Designing a nanobody against dephospho-CoA kinase

The target, dephospho-CoA kinase from Porphyromonas: MVTKNHTRPRVLGISGGMGSGKSVFSRILSSLAIPVFDSDSEAKLLYEESKEVKSFICEHFGKDLYNTPDSSLNRKALAKILFSNQEALSLVERLIHPLLKERFEHWCIRQETNWVALESAILFPSDFYLFCDAVVWIEAPLEERLMRIAKRDNATQEEITRRIEAQKEIYPKEMEVPLFRVNNSFFVPLLPQVRAIIEELERKTC

The starting nanobody: EVQLVESGGGVVQPGGSLRLSCVASRIMGSISLYAWYRQTPGNQRDWLATIRSGDSTVYADSVKGRFTVSRDNAKNTVYLQMNSLRPEDTALYYCRDHVYGYWGQGTLVTVSS

Predicted starting complex, target first:
Amino acid sequence: MVTKNHTRPRVLGISGGMGSGKSVFSRILSSLAIPVFDSDSEAKLLYEESKEVKSFICEHFGKDLYNTPDSSLNRKALAKILFSNQEALSLVERLIHPLLKERFEHWCIRQETNWVALESAILFPSDFYLFCDAVVWIEAPLEERLMRIAKRDNATQEEITRRIEAQKEIYPKEMEVPLFRVNNSFFVPLLPQVRAIIEELERKTC
Amino acid sequence: EVQLVESGGGVVQPGGSLRLSCVASRIMGSISLYAWYRQTPGNQRDWLATIRSGDSTVYADSVKGRFTVSRDNAKNTVYLQMNSLRPEDTALYYCRDHVYGYWGQGTLVTVSS
Repeated sequence: MVTKNHTRPRVLGISGGMGSGKSVFSRILSSLAIPVFDSDSEAKLLYEESKEVKSFICEHFGKDLYNTPDSSLNRKALAKILFSNQEALSLVERLIHPLLKERFEHWCIRQETNWVALESAILFPSDFYLFCDAVVWIEAPLEERLMRIAKRDNATQEEITRRIEAQKEIYPKEMEVPLFRVNNSFFVPLLPQVRAIIEELERKTC
Repeated sequence: EVQLVESGGGVVQPGGSLRLSCVASRIMGSISLYAWYRQTPGNQRDWLATIRSGDSTVYADSVKGRFTVSRDNAKNTVYLQMNSLRPEDTALYYCRDHVYGYWGQGTLVTVSS
């Protein structure tokens, strides 16, 4: 069996605040044949499919959280518990984040491309950025972000503002790898920025 | 519970070499990402090097070409080979597991004439 030190793809992290356009950026990468790991979707799957996570949640927060019509997790009820109790939130995060990181690593080493993307709303507070060889931070004006979220979620401006203000510690930390800031304003084309980043990344891997 | 134990620190003259080891007492997941950091008094820990799955490595500019990270998965051990040591390399050296976030206790390296 041959072990290659450079067979693992390099990792491009994709992050940004609510309504910044992370999923749009990732869909463009997918259309360019760059595999994307959607960490938020994978975390949700852990609550539904992982026996370890389900057992932990039932033991610490009660079996009633899965007493729903389809036996899926009552995510709103769990969110209320975690929002009001920092110790409970830390307990769940200490379980979820390592499991998610392991899922990413197993997924990543199976990819045959030079680069993969890691999309995460909590890239920095979860320390997932430490897995990245470069990071994209997607920015958009607050007013545009509010409009996007309102259209998506059918929520009031006050509710959306409160959720955005509750996003703490999501912003980029000092790191040893390149950070690309992407402007996803209505008036600035996104695709040229994606192409420029990809060209820069491909130059470094050649 | 995972413990990381560094060893191999000591006193060496400028231009000398040292090899640090970091032994993981137990692995609770798949192949982990390990990194080396160092810290001088009054400063934050500085990242030096990372070894990833597939033994891919990345280095900080300050140590590239002088330090080499490697590992032996059979022994659950990560190594940091430090060559051409300088007085400014004097620090407490830590290893870190990037999956679970555990730190070792550190091993002291002193480079002095």

The site on the target includes helical residues P98, K101, E102, E105, C108, I109, L130 and F131, strand residues R10 and V11, and loop residues T7 to P9, C132, D133, E176 and V177.

All structures and outcomes here come from computed predictions, not measurements. Each round mutates the template, meaning the best binder so far. Numbering runs sequentially along each chain, without an antibody scheme.

1. Problem: G29T and I31V alter CDR1 of the starting design, which has no reliable pose to read contacts from. How does the variant fare? Solution: It is predicted to fare far better and becomes the template. V31 rests against target E105 and H106, while T29 makes no lasting contact. The smaller valine may fit the helix better, or threonine may stiffen the loop, but their effects cannot be separated.

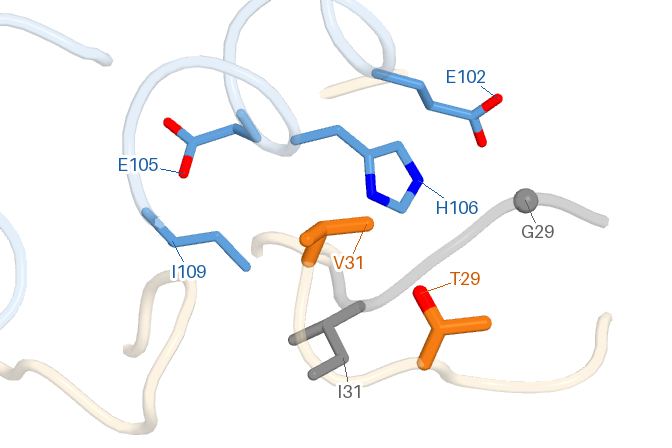
G29T and I31V near target E102, E105, H106 and I109, with old side chains gray, new ones orange and target residues blue. In every panel, a dashed line is a polar contact in that particular model; only those that persist from model to model count as bonds in the text.

2. Problem: In CDR3, R96Y replaces a salt bridge partner of target D127, and H98W enlarges a residue lying against target L130. Does predicted binding drop? Solution: Yes, sharply, and the template stays. No dependable pose emerges. Losing the charge pair, crowding by tryptophan, or both could be responsible.

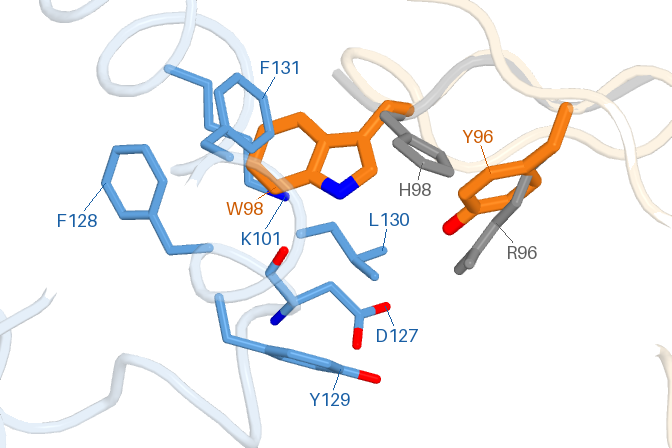
R96Y and H98W laid onto the template's pose, near target K101 and D127 to F131.

3. Problem: V31F, L33S, R52L and V99I span all three CDRs. On the target, V31 meets E105 and H106, L33 meets E105 and F131, and V99 meets P98, E102 and F131. R52 forms a salt bridge with target D133 and lies against the like-charged R8. Does this set improve or worsen binding? Solution: It greatly worsens predicted binding and is dropped. The binder cannot be placed reliably, perhaps because lost packing and charge pairing outweigh any relief from repulsion.

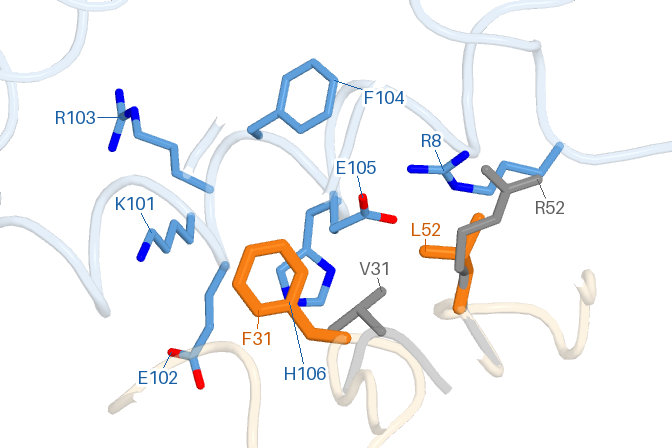
V31F and R52L laid onto the template's pose, near target R8 and K101 to H106.

4. Problem: V58S changes a CDR2 residue with no lasting target contact. Does the variant bind more tightly than the template? Solution: Yes, it is predicted to, and it becomes the template. S58 only grazes target E176 and V177, but the pose shifts. R26 gains a salt bridge with target E105, T29 reaches target I109, and V31 trades target H106 for C108. L33 leaves target E105, and R52 moves away from the charge of target R8. The benefit probably comes from this reseating more than from serine's own contacts.

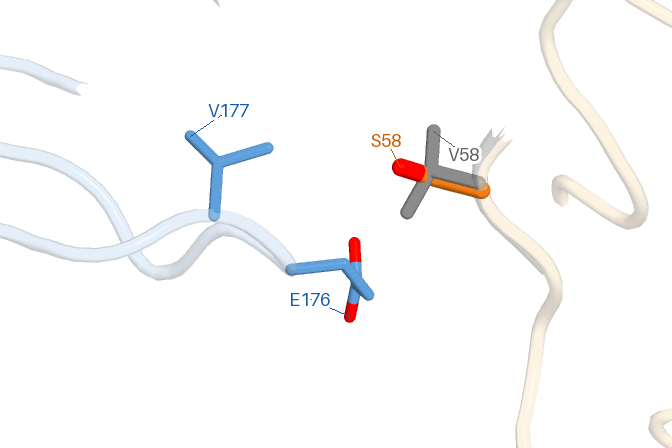
V58S near target E176 and V177, with the old binder laid onto the new pose.

5. Problem: V99I adds a carbon to a CDR3 side chain resting on target P98 and K101. Does it compromise recognition? Solution: Yes, predicted recognition suffers badly, so V99 stays. I99 keeps those contacts and adds target E102 and F131, but the binder moves. CDR1 loses its salt bridge to target E105 and its packing with C108 and I109, while R52 returns beside target R8. The extra bulk seems to undo much of the previous reseating.

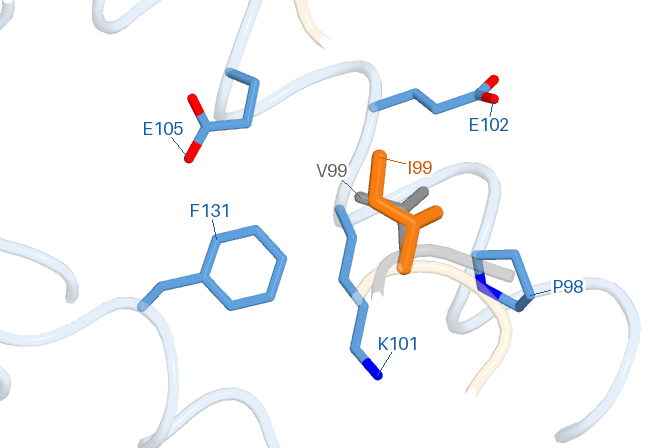
V99I beside target P98, K101, E102, E105 and F131.

6. Problem: R52M replaces a CDR2 arginine that lies against target F131, hydrogen bonds to the C132 backbone and pairs with D133. Y100I replaces a CDR3 tyrosine that covers target P98 and E102 and hydrogen bonds to the latter. How does the variant compare with the template? Solution: It is predicted to fare far worse and is discarded. Its placement is uncertain, plausibly because neither new side chain can supply those polar bonds.

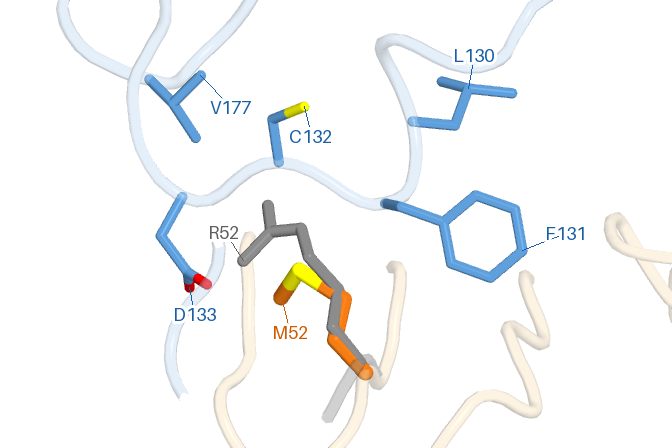
R52M laid onto the template's pose, near target L130 to D133 and V177.

7. Problem: L33M changes the CDR1 leucine resting on target L130 and F131, and Y100A removes the ring over target P98 and E102. Does binding fall? Solution: Yes, it falls steeply in the prediction, leaving the template unchanged. No convincing pose remains. Alanine cannot match tyrosine's packing or hydrogen bond, though the flexible methionine may also contribute.

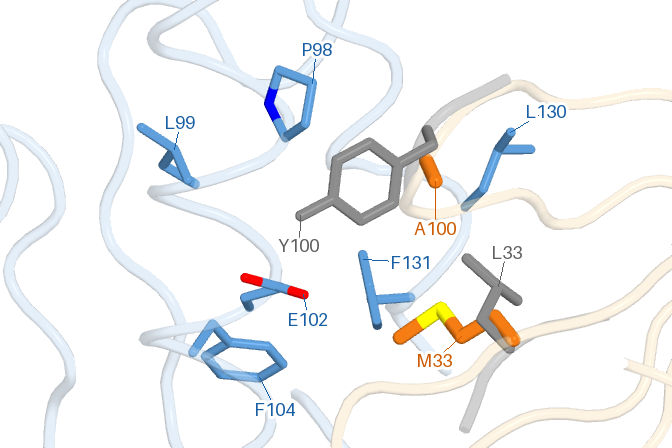
L33M and Y100A laid onto the template's pose, near target P98, E102, L130 and F131.

8. Problem: H98Y alters a CDR3 residue that touches target L130 and hydrogen bonds through its backbone to target K101. Does it help or hurt binding? Solution: It hurts predicted binding and is not adopted. Y98 keeps both interactions, so the contacts do not explain the decline.

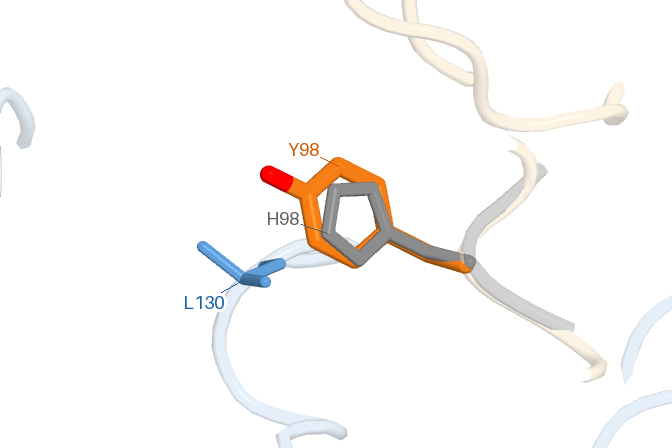
H98Y beside target L130.

9. Problem: R52F puts a ring where arginine engages target F131, C132 and D133, and V99I enlarges the valine on target P98 and K101. Is binding tighter than the template's? Solution: No, modelled binding is much weaker, and the template stands. There is no trustworthy pose. V99I is already harmful alone, and losing the salt bridge may add to the damage.

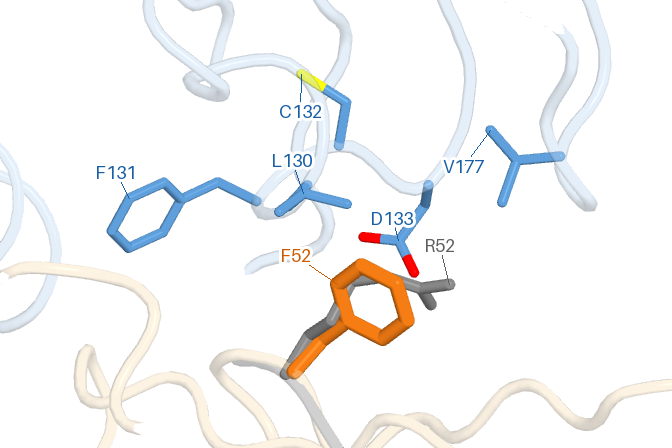
R52F laid onto the template's pose, near target L130 to D133 and V177.

10. Problem: R26N, L33M, R52L and S58D come together. On the target, R26 pairs with E105, L33 meets L130 and F131, R52 engages F131 to D133, and S58 grazes E176 and V177. Is recognition compromised? Solution: Yes, severely in the prediction, and none is kept. The binder finds no clear placement. Removing both salt bridges and putting an acid near target E176 probably makes a poor match for this acidic surface.

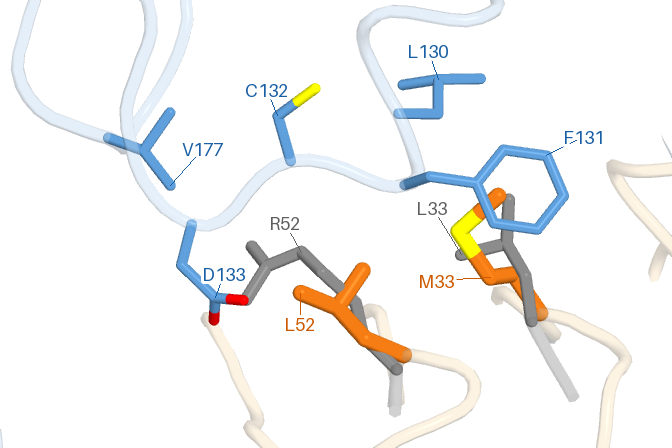
R52L and L33M laid onto the template's pose, near target L130 to D133 and V177.

11. Problem: L33T and R52M change residues that together cover target L130 to D133. G54F replaces a CDR2 glycine skimming target T7 to P9, and D55E lengthens a neighbor with no stable contact. How does this variant fare? Solution: Far worse, by prediction, so the template remains. The pose is unresolved. Lost packing, a lost salt bridge and crowding by the new ring are all possible causes.

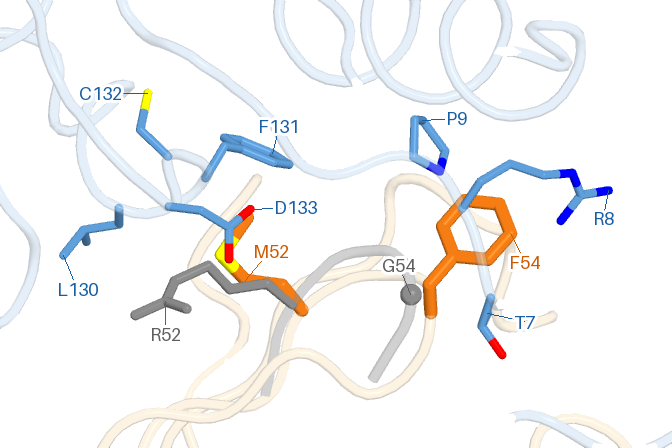
R52M and G54F laid onto the template's pose, near target T7 to P9 and L130 to D133.

12. Problem: L33V shortens the side chain touching target L130 and F131. Does binding drop? Solution: Yes, computed binding drops, and the template keeps L33. V33 reaches only target F131, while binder H98 gains contacts with target D127 and F131, including a hydrogen bond to the D127 backbone. In this template, these apparently fail to offset the shorter reach.

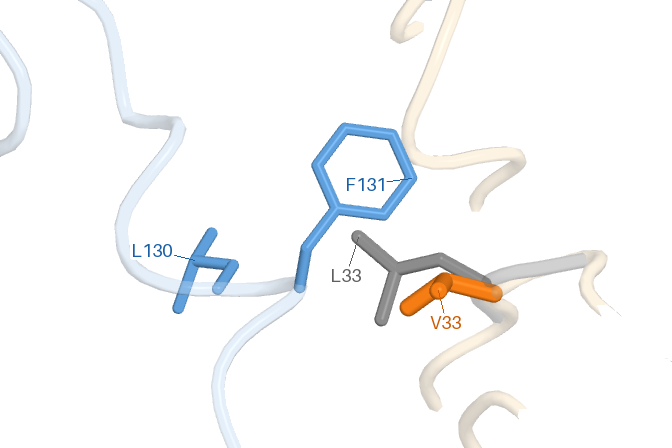
L33V beside target L130 and F131.

13. Problem: R26M removes the CDR1 charge paired with target E105, and D55A trims a residue with no stable target contact. Do they improve or worsen binding? Solution: They worsen predicted binding greatly and are set aside. No reliable pose survives. The missing salt bridge is the simplest explanation, although D55 might help shape CDR2.

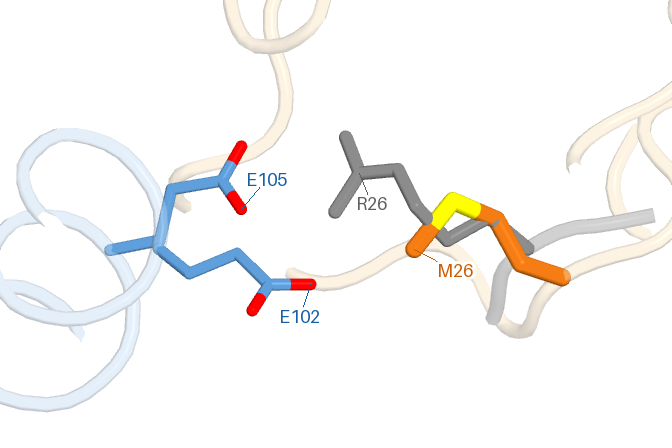
R26M laid onto the template's pose, near target E102 and E105.

14. Problem: R26W, L33S, T50I and Y100F are combined. On the target, R26 pairs with E105, L33 meets L130 and F131, T50 in CDR2 brushes L130, and Y100 engages P98 and E102. Does the variant bind more tightly? Solution: No, binding is expected to be far weaker, and the template holds. Placement is doubtful, possibly because a salt bridge, hydrophobic packing and tyrosine's hydroxyl all go at once.

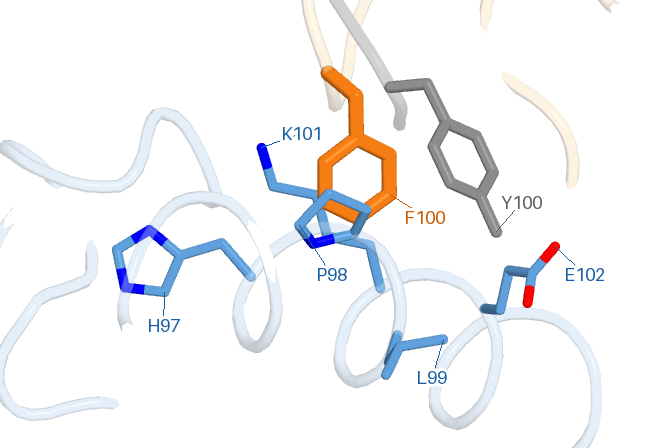
Y100F laid onto the template's pose, near target H97 to L99, K101 and E102.

15. Problem: M28I and L33V in CDR1 join H98Y and V99T in CDR3. M28 has no lasting contact. On the target, L33 meets L130 and F131, H98 meets K101 and L130, and V99 meets P98 and K101. Do these mutations compromise recognition? Solution: No, predicted recognition improves, and all four enter the template. T99 lies against target K101 and E102 and hydrogen bonds to E105. Y98 loses its bond to target K101 but covers L130 and F131, V33 touches target F131, and I28 makes no stable contact. Threonine may help by adding a hydroxyl at about valine's size, though it is never tested alone. Since L33V and H98Y each lose singly, they may complement each other or be offset by the other mutations.

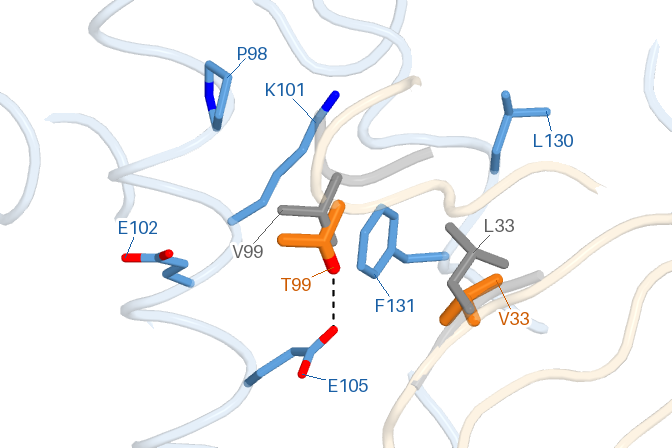
V99T and L33V beside target P98, K101, E102, E105, L130 and F131.

16. Problem: T29S and S58D change residues that brush target I109 and target E176 and V177, respectively. R52Y replaces the partner of target F131 and D133, and T99I that of target K101, E102 and E105. How does the variant fare against the template? Solution: It is predicted to fare far worse and is not kept. No credible pose appears. Likely causes include losing the salt bridge to target D133 and swapping threonine's hydrogen bond for extra bulk.

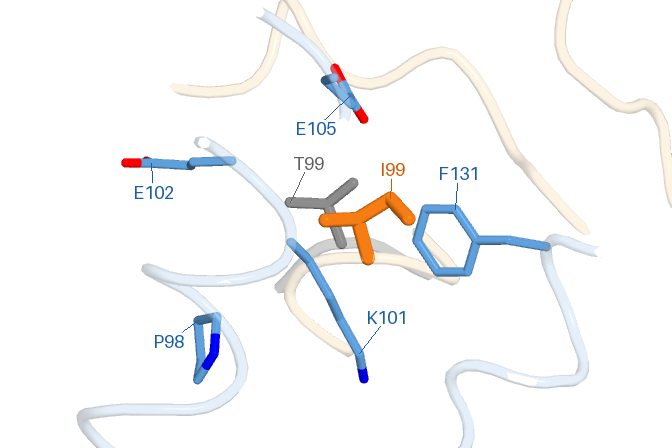
T99I laid onto the template's pose, near target P98, K101, E102, E105 and F131.

The best design overall comes from round 15 and carries M28I, G29T, I31V, L33V, V58S, H98Y and V99T. It has a confidently modelled interface and is predicted to bind far better than the start.

Its sequence: EVQLVESGGGVVQPGGSLRLSCVASRIITSVSVYAWYRQTPGNQRDWLATIRSGDSTSYADSVKGRFTVSRDNAKNTVYLQMNSLRPEDTALYYCRDYTYGYWGQGTLVTVSS

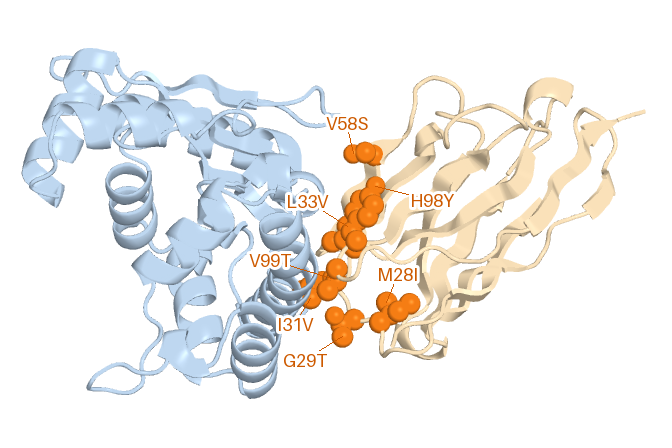
The whole final complex, with the target pale blue, the binder pale orange and side chains that differ from the start as orange spheres.

The predictions favor a binder that covers target L130 and F131 and offers polar partners to the surrounding acids. Binder R26 and R52 pair with target E105 and D133, while Y100 rests on target P98 and hydrogen bonds to E102. Every variant replacing one of these three fares far worse, though always with other mutations present. Binder V33 and Y98 cover the hydrophobic patch, but are favored only in combination, alongside I28 and T99.

Compact side chains appear to suit the helix, with binder V31 against target E105, C108 and I109, and binder T99 bonding to E105. Serine is preferred to valine at binder position 58, apparently for the pose it allows. Binder W47 on target E176, S53 bonding to the target P9 backbone, and S56 on target R10 and D133 complete the interface, although none is varied. The predictions argue against isoleucine at binder position 99 and, less directly, against uncharged residues at 26 or 52, an acid at 58, small polar residues at 33, and replacing R96 or Y100.